# Reading a minibinder interface with protein-L-isoaspartate O-methyltransferase

Our target is protein-L-isoaspartate O-methyltransferase: MVSINAKAKHAVERRKMVQHQLAARGINDPAVLEAFEDIPREIFLPPQYESQAYHDNPVPIGSGQTISQPYIVALMTEKLQLDKNCDVLELGTGSGYQTAILATIARRVYTIERYNQLSETAQANIAHLDLPNIEYCIGDGSKGWPEHRRFDRIIATAAMPKIPQPLIDQLKPDGLIIAPVGTMTAQELILARKTDQGLKTHQITPVRFVPLLGEYSFNE

Our starting minibinder is: LKNKNVDEEELDYVLAYNYITGGGKATPDSATEFVLDFMEKYNITEEESERAMEEEVEELKRKGKSEDEIYEIFLKAFDEMLEELERRAQ

Folding the sequences together gives this model.
Amino acid sequence: MVSINAKAKHAVERRKMVQHQLAARGINDPAVLEAFEDIPREIFLPPQYESQAYHDNPVPIGSGQTISQPYIVALMTEKLQLDKNCDVLELGTGSGYQTAILATIARRVYTIERYNQLSETAQANIAHLDLPNIEYCIGDGSKGWPEHRRFDRIIATAAMPKIPQPLIDQLKPDGLIIAPVGTMTAQELILARKTDQGLKTHQITPVRFVPLLGEYSFNE
Amino acid sequence: LKNKNVDEEELDYVLAYNYITGGGKATPDSATEFVLDFMEKYNITEEESERAMEEEVEELKRKGKSEDEIYEIFLKAFDEMLEELERRAQ
């Protein structure tokens, strides 16, 4: 449990993370940098990992899952080109950290988590913050959001062998999707824009994420 | 993996790679190439590699290591891997 004293305790470390891991490495969007300054990463970690909160690495959160490296979270957020007009679909709620970051910038965040216990934990973590613009769902993210809806932006925090057609169908014209694409061991972070000629893709950087399990992704 | 007669130091690096990067991390091309080369050399599947990492985690827990201590062990090994790969590239 994060207290007011714990938040003050980590404020210096959080500013250092933003300056040295994000801004110094080319994250330039003021809205993104401000979101990372505002959202306390430590509340999204199990208490035993609190000392690791601002290290530039993924950290375990249980159920074989992790909270991603701060730099990767920021890079993915910045590449999506978010503003207050954007509705965003997130695949893999995880700890809720990326979700909270998205919610400070976007109009509305729709987030899907395969594991009920992770979703409940993420909701509890986010409940400490005043972020009313988040919709939660338990399900197979590779199928997209269960209701008929289109999104300005889609972000996946789990790897897929290719971008699933259901996600492409739920992306608005000129919408952006960012996702790790590849094998379980070797992946590229892919940014894709939906055009009337199909997806226009760009490779951003080598990454590694856990596999997205689902009907249109990796088999269980 | 014992029965594949692997280089133990390099196996430690592969297990650290699996543990540290598996939650969403930018990876240097050299680290990914090293891991893929190691797996090909010893005919190890991605599933076998991941399971070996999980077994090492469970062994460390049985020896009384906290999850924080386990993370620090793998983080140290991962950093050592990057340094060694940089050295080999010269």
């Amino acid at each position: 449990m994060v207290s007011i004293n714990a938040k003050a305790k980590h404020a210096v470390e959080r500013r250092k993370m933003v300056q040295h891991q994000l801004a110094a490495r080319g994250i330039n969007d003021p809205a993104v940098l401000e979101a990372f300054e505002d959202i306390p990463r430590e509340i999204f970690l199990p208490p035993q990992y609190e000392s690791q909160a601002y290290h530039d690495n993924p950290v375990p959160i249980g159920s074989g899952q992790t909270i991603s490296q701060p730099y990767i979270v920021a890079l993915m957020t910045e590449k999506l080109q978010l503003d207050k007009n954007c509705d965003v679909l997130e695949l893999g709620t995880g700890s809720g950290y990326q979700t909270a970051i998205l919610a400070t910038i976007a109009r509305r965040v729709y987030t899907i988590e395969r594991y009920n216990q992770l979703s409940e934990t993420a909701q509890a973590n986010i409940a400490h913050l005043d972020l009313p613009n988040i919709e939660y769902c338990i399900g197979d993210g590779s199928k997209g959001w269960p209701e008929h809806r289109r999104f300005d932006r889609i972000i996946a925090t789990a790897a897929m062998p290719k971008i699933p057609q259901p996600l492409i169908d739920q992306l608005k014209p000129d919408g952006l999707i960012i996702a790790p694409v590849g094998t379980m061991t070797a992946q590229e972070l892919i940014l894709a824009r939906k055009t009337d000629q199909g997806l226009k893709t760009h490779q951003i950087t080598p990454v590694r994420f856990v596999p997205l399990l689902g009907e249109y992704s990796f088999n269980e | 993996l014992k029965n594949k007669n692997v280089d133990e130091e390099e196996l430690d690096y592969v297990l650290a790679y699996n543990y540290i990067t598996g939650g969403g991390k930018a990876t240097p091309d050299s680290a990914t190439e090293f891991v893929l080369d190691f797996m090909e050399k010893y005919n190890i599947t991605e599933e076998e590699s991941e399971r070996a990492m999980e077994e090492e985690v469970e062994e460390l827990k049985r020896k009384g290591k906290s999850e924080d201590e386990i993370y620090e062990i793998f983080l140290k090994a991962f950093d050592e891997m990057l340094e060694e790969l940089e050295r080999r590239a010269q």

Every structure and binding outcome here is a computational prediction, and none has been measured.

## The acidic edge and the central strand

Trial 1 makes the replacement D29R in the binder's second helix, and predicted binding is stronger. The aspartate sits near the target's E188, negative beside negative. Arginine forms a salt bridge with that glutamate and rests against target P206, so relief of repulsion is a likely reason. This variant becomes the reference, the best design so far, on which we build and against which we compare.

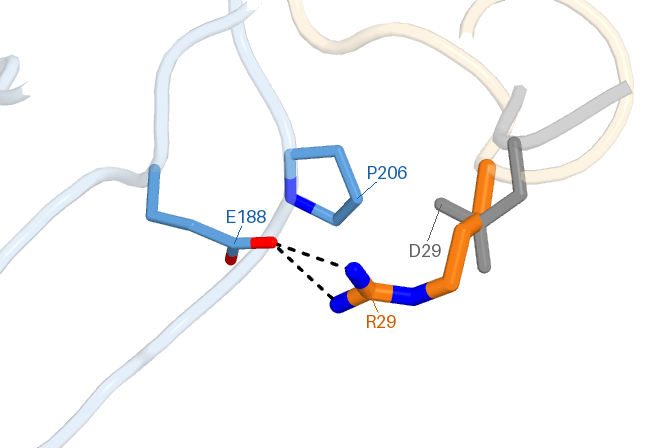
D29R near target E188 and P206, with the old side chain in gray, the new one in orange and target residues in blue. Dashes in these pictures mark polar contacts in a single prediction; the text follows the consensus of the predictions, so the two can differ.

In trial 2, G23H gives a much poorer predicted binder. This glycine ends the binder's first helix, with its backbone hydrogen-bonded to target T66. Histidine keeps that bond, adds another, and presses against target P58 and T66. The extra contacts don't explain the loss, though the spot may need glycine's small size or backbone freedom.

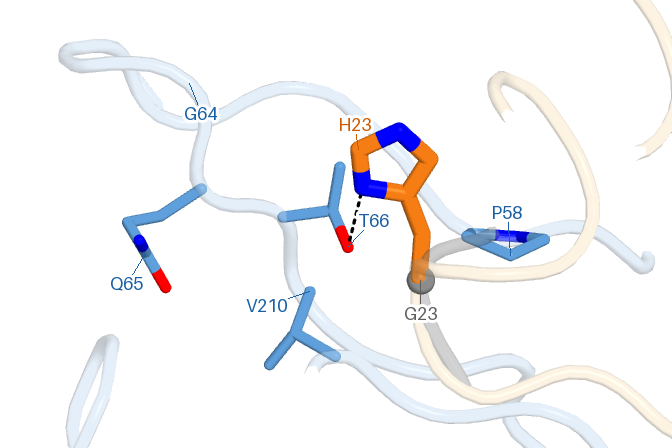
G23H among target P58, T66 and V210.

Trial 3 is A26L+E46T, and the predicted effect is strongly negative. In the reference, A26 on the binder's strand touches target Y71, while E46 on its third helix hydrogen-bonds to the target loop from T183 to T185. The variant cannot be placed reliably on the target. Leucine may crowd the strand, or threonine may fall short of the loop, but we cannot separate the two.

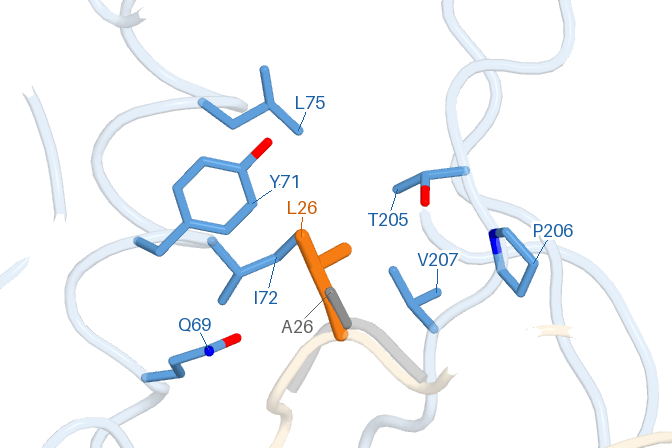
A26L, laid onto the earlier design's pose, near target Q69, Y71, I72 and P206.

Trial 4 tries R29K, and predicted binding is essentially unchanged. Lysine loses the salt bridge to target E188 and only grazes P206. That suggests removing the aspartate matters more than forming this particular bridge. The reference keeps its arginine.

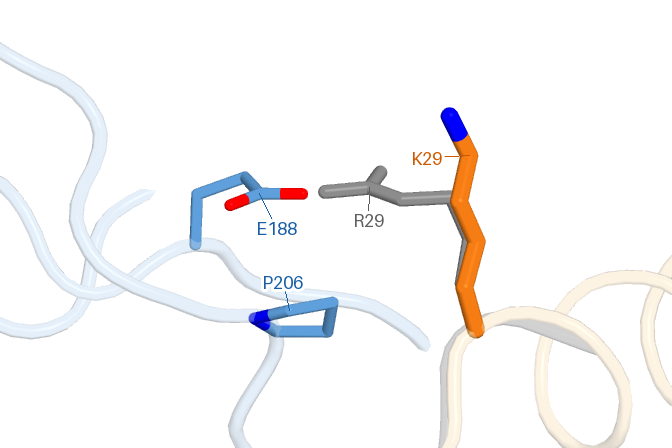
R29K beside target E188 and P206.

With E46T+Y71R, trial 5 yields a far poorer predicted binder. We again replace the glutamate that holds the target's T183 loop, along with the binder's own Y71, which hydrogen-bonds from the fourth helix to target N57. No trustworthy bound arrangement emerges. Since trial 3 shares E46T, suspicion falls there, although neither trial isolates it.

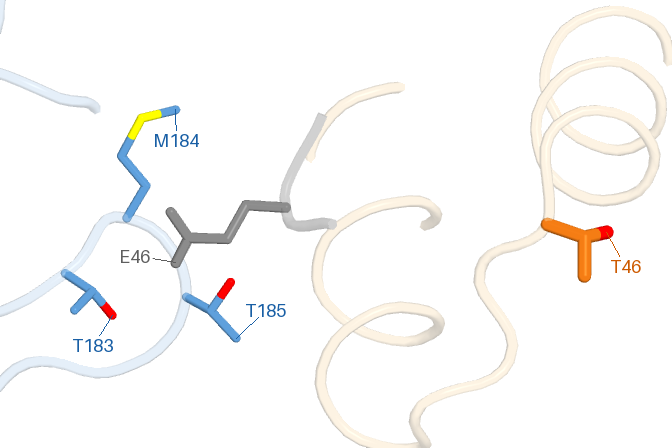
E46T, laid onto the earlier design's pose, with target T183, M184 and T185.

Trial 6 makes the single replacement G24L, and predicted binding is much weaker. This glycine in the binder's strand pairs its backbone with those of target Q69 and R208. With leucine, the binder's position becomes uncertain. Backbones that approach so closely probably leave little room for a side chain.

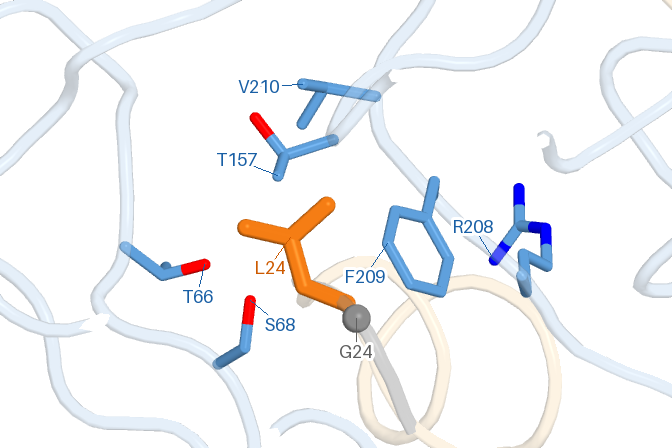
G24L amid target T66, S68, R208 and F209.

## Around the target's R208 and Q69

Trial 7 combines T21A+K25M, and the predicted effect is positive. In the binder's first helix, alanine gives up threonine's hydrogen bond to target R208, while binder N18 now bonds to that arginine through its side chain instead of its backbone. On the strand, methionine drops lysine's hydrogen bonds to target D56 and N57, but still lies against P58 and Q69 and keeps the backbone bond to R208. An uncharged chain may suit that surface, though either replacement could be responsible. Both enter the reference.

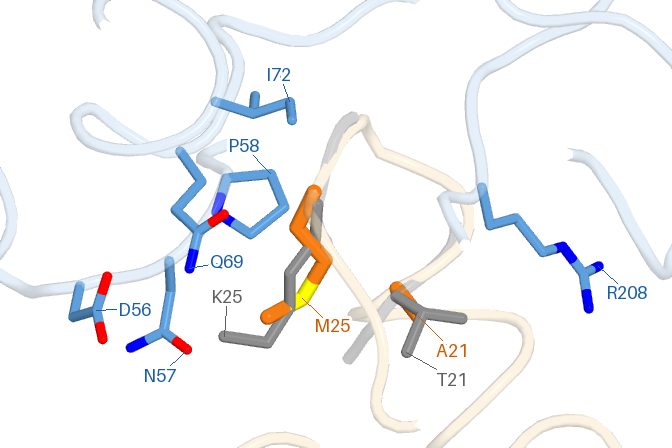
T21A+K25M with target D56, N57, P58, Q69 and R208.

For trial 8 we have A21R+E50R, a much poorer predicted binder. The new R21 puts a positive charge next to target R208. Meanwhile, the binder's third helix loses the salt bridge from E50 to that same arginine, and R50 finds no lasting partner. Both replacements plausibly make the surroundings less welcoming to the target's positive charge.

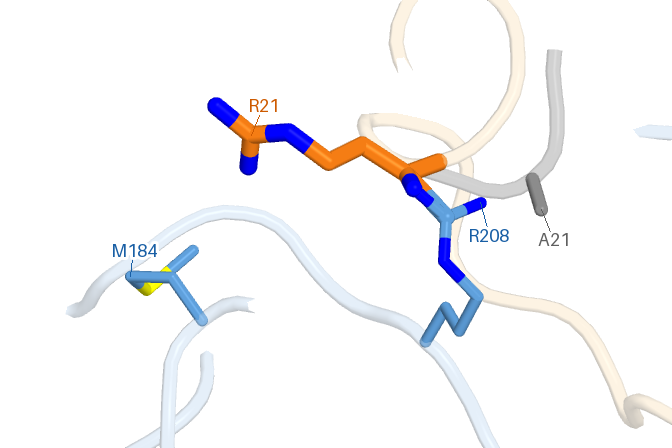
A21R next to target M184 and R208.

Trial 9 brings N18D+A26P, and predicted binding is weaker. Aspartate gains a salt bridge to target R208, but binder E50 loses its own, so one bridge is traded for another. Proline contacts target Y71 and I72, yet the backbone hydrogen bond to Q69 disappears. Proline has no amide hydrogen to donate and restricts the backbone, which may contribute to the pair's result.

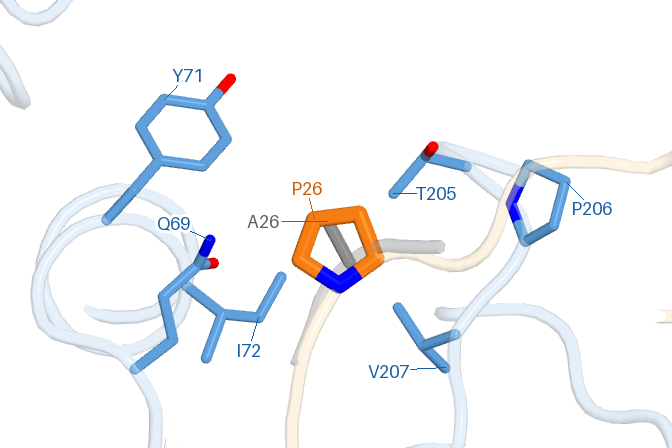
A26P near target Q69, Y71 and I72.

In trial 10, G23E+A26L has a large negative predicted effect. Glutamate settles against target P58 and T66, and leucine contacts target T205 where alanine touched Y71. Both positions keep their backbone hydrogen bonds, so those contacts offer no clear cause. The result is consistent with trials 2 and 3, where these small binder residues also grow.

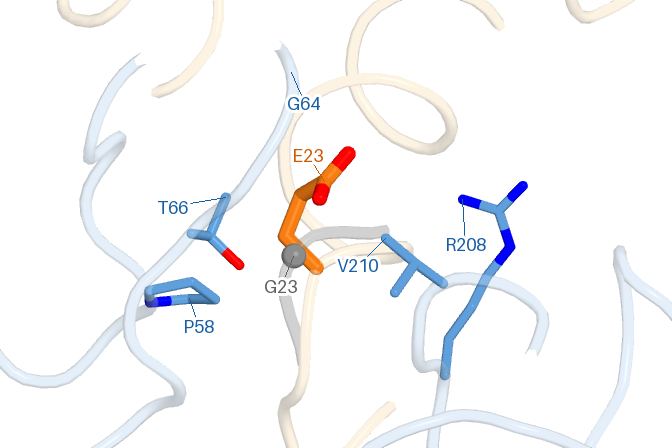
G23E among target P58, T66 and V210.

## The patch around the target's Y49

Trial 11 puts E67F+D68F on the binder's fourth helix, and the variant is a poorer predicted binder. The two acidic residues lie by target Q48 and Y49, with E67 making only faint contact. Both new rings meet target Y49, with F67 also reaching P60 and F68 reaching Q52. The contacts leave the decline unexplained, and they remind us that more aromatic packing need not help.

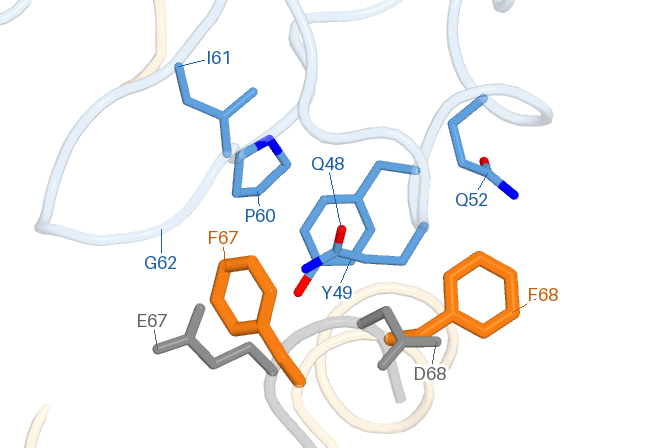
E67F+D68F with target Q48, Y49, Q52 and P60.

## Along the target from P206 to V210

Trial 12 pairs A21R+R29F, and predicted binding is far weaker. Binder R21 again sits beside the like charge of target R208. Phenylalanine cannot keep the salt bridge to target E188 and scarcely reaches P206. Because lysine loses that bridge at no evident cost, repulsion at position 21 is the likelier cause, though phenylalanine may carry its own penalty.

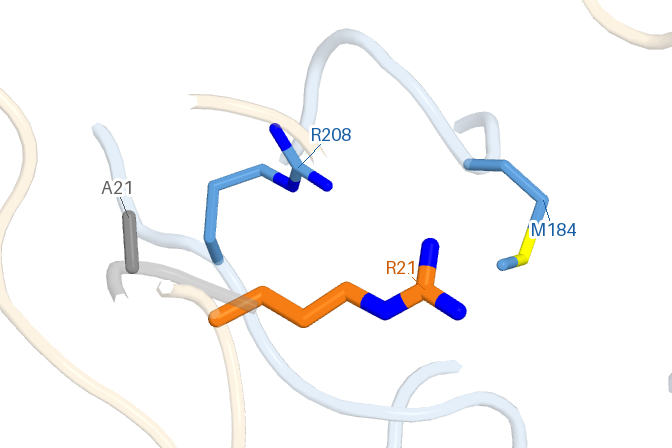
A21R alongside target M184 and R208.

Trial 13 alters the strand with G24Q+M25Q, and the predicted effect is strongly negative. Binder Q25 makes the same contacts as methionine. Q24 keeps its backbone pairing, hydrogen-bonds to target T66 and T157, and pushes against S68, F209 and V210. However, binder G22 loses its backbone bond to target V210. Taken with G24L, this suggests that a side chain at position 24 disturbs the surrounding fit.

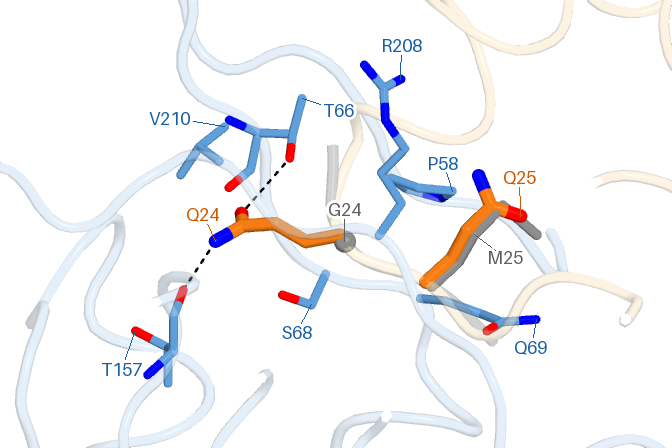
G24Q+M25Q amid target P58, T66, S68, Q69 and V210.

In trial 14, T27V+D68L makes a better predicted binder. In the loop after the binder's strand, valine preserves threonine's backbone bond to target P206 and adds nonpolar contact with P206 and V207. The two side chains have similar shapes, so exchanging a hydroxyl for a methyl plausibly suits this hydrophobic spot. Leucine removes a charge beside target Y49, still touching that ring while letting go of Q48. We cannot divide the credit, and both replacements join the reference.

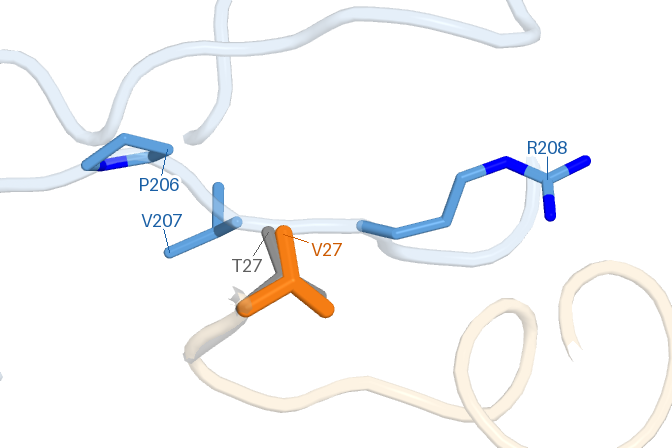
T27V beside target P206, V207 and R208.

Trial 15 places N18W+G22L in the first helix, and the predicted effect is about neutral. Tryptophan lies against target M184 and R208, with a backbone bond to R208 in place of asparagine's side-chain bond. Leucine keeps glycine's backbone bond to target V210 and adds contact with R208 and V210. Elsewhere, binder E50 loses its salt bridge and binder L36 leaves target A186, so gains and losses may cancel. The reference stands.

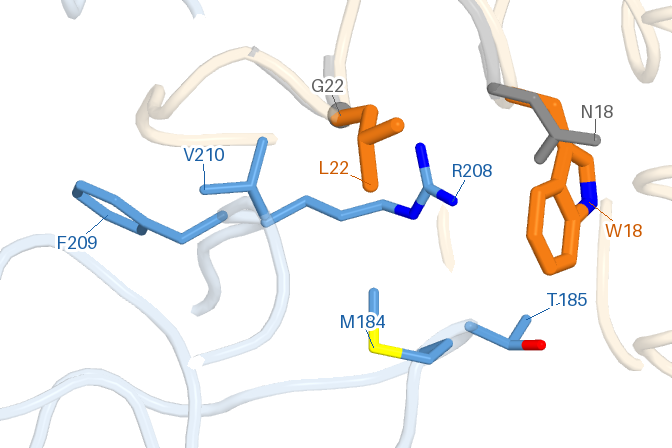
N18W+G22L with target M184, R208 and V210.

## The interface as a whole

The best design is that of trial 14, carrying T21A+K25M+T27V+D29R+D68L. It is a far better predicted binder than the start, and its interface is modelled with confidence.

Its sequence is: LKNKNVDEEELDYVLAYNYIAGGGMAVPRSATEFVLDFMEKYNITEEESERAMEEEVEELKRKGKSELEIYEIFLKAFDEMLEELERRAQ

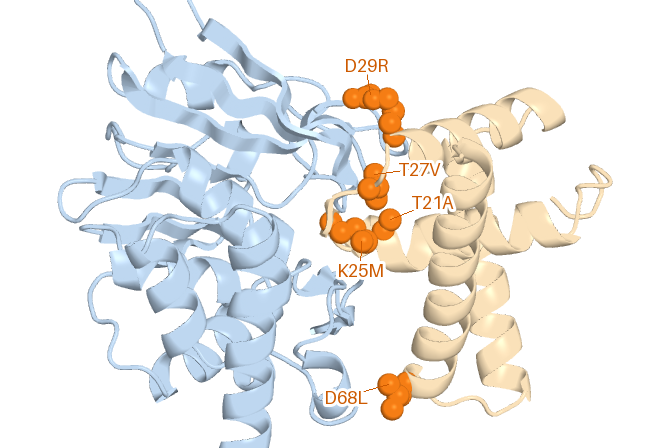
The whole final complex, with the target in pale blue, the binder in pale orange and side chains that differ from the start as orange spheres.

So what does this target want? The predictions favor a binder whose residues 22 to 27 offer backbone hydrogen bonds to target T66, Q69, P206, R208 and V210. Within that stretch they favor glycine at 23 and 24 and, on the evidence of paired replacements, alanine at 26, methionine at 25 and valine at 27. Position 22 tolerates leucine, at least alongside tryptophan at 18.

Around that core, they favor arginine or lysine at binder position 29 near target E188, and a small neutral residue at 21 with glutamate at 50 near target R208. They also support keeping binder E46 against the target's T183 loop, and binder L68 and Y71 against target Y49. Of these outer preferences, only the one at 29 is tested alone.

The predictions argue against bulk at binder positions 23 and 24, leucine or proline at 26, paired phenylalanines at 67 and 68, and like charges facing target E188 or R208.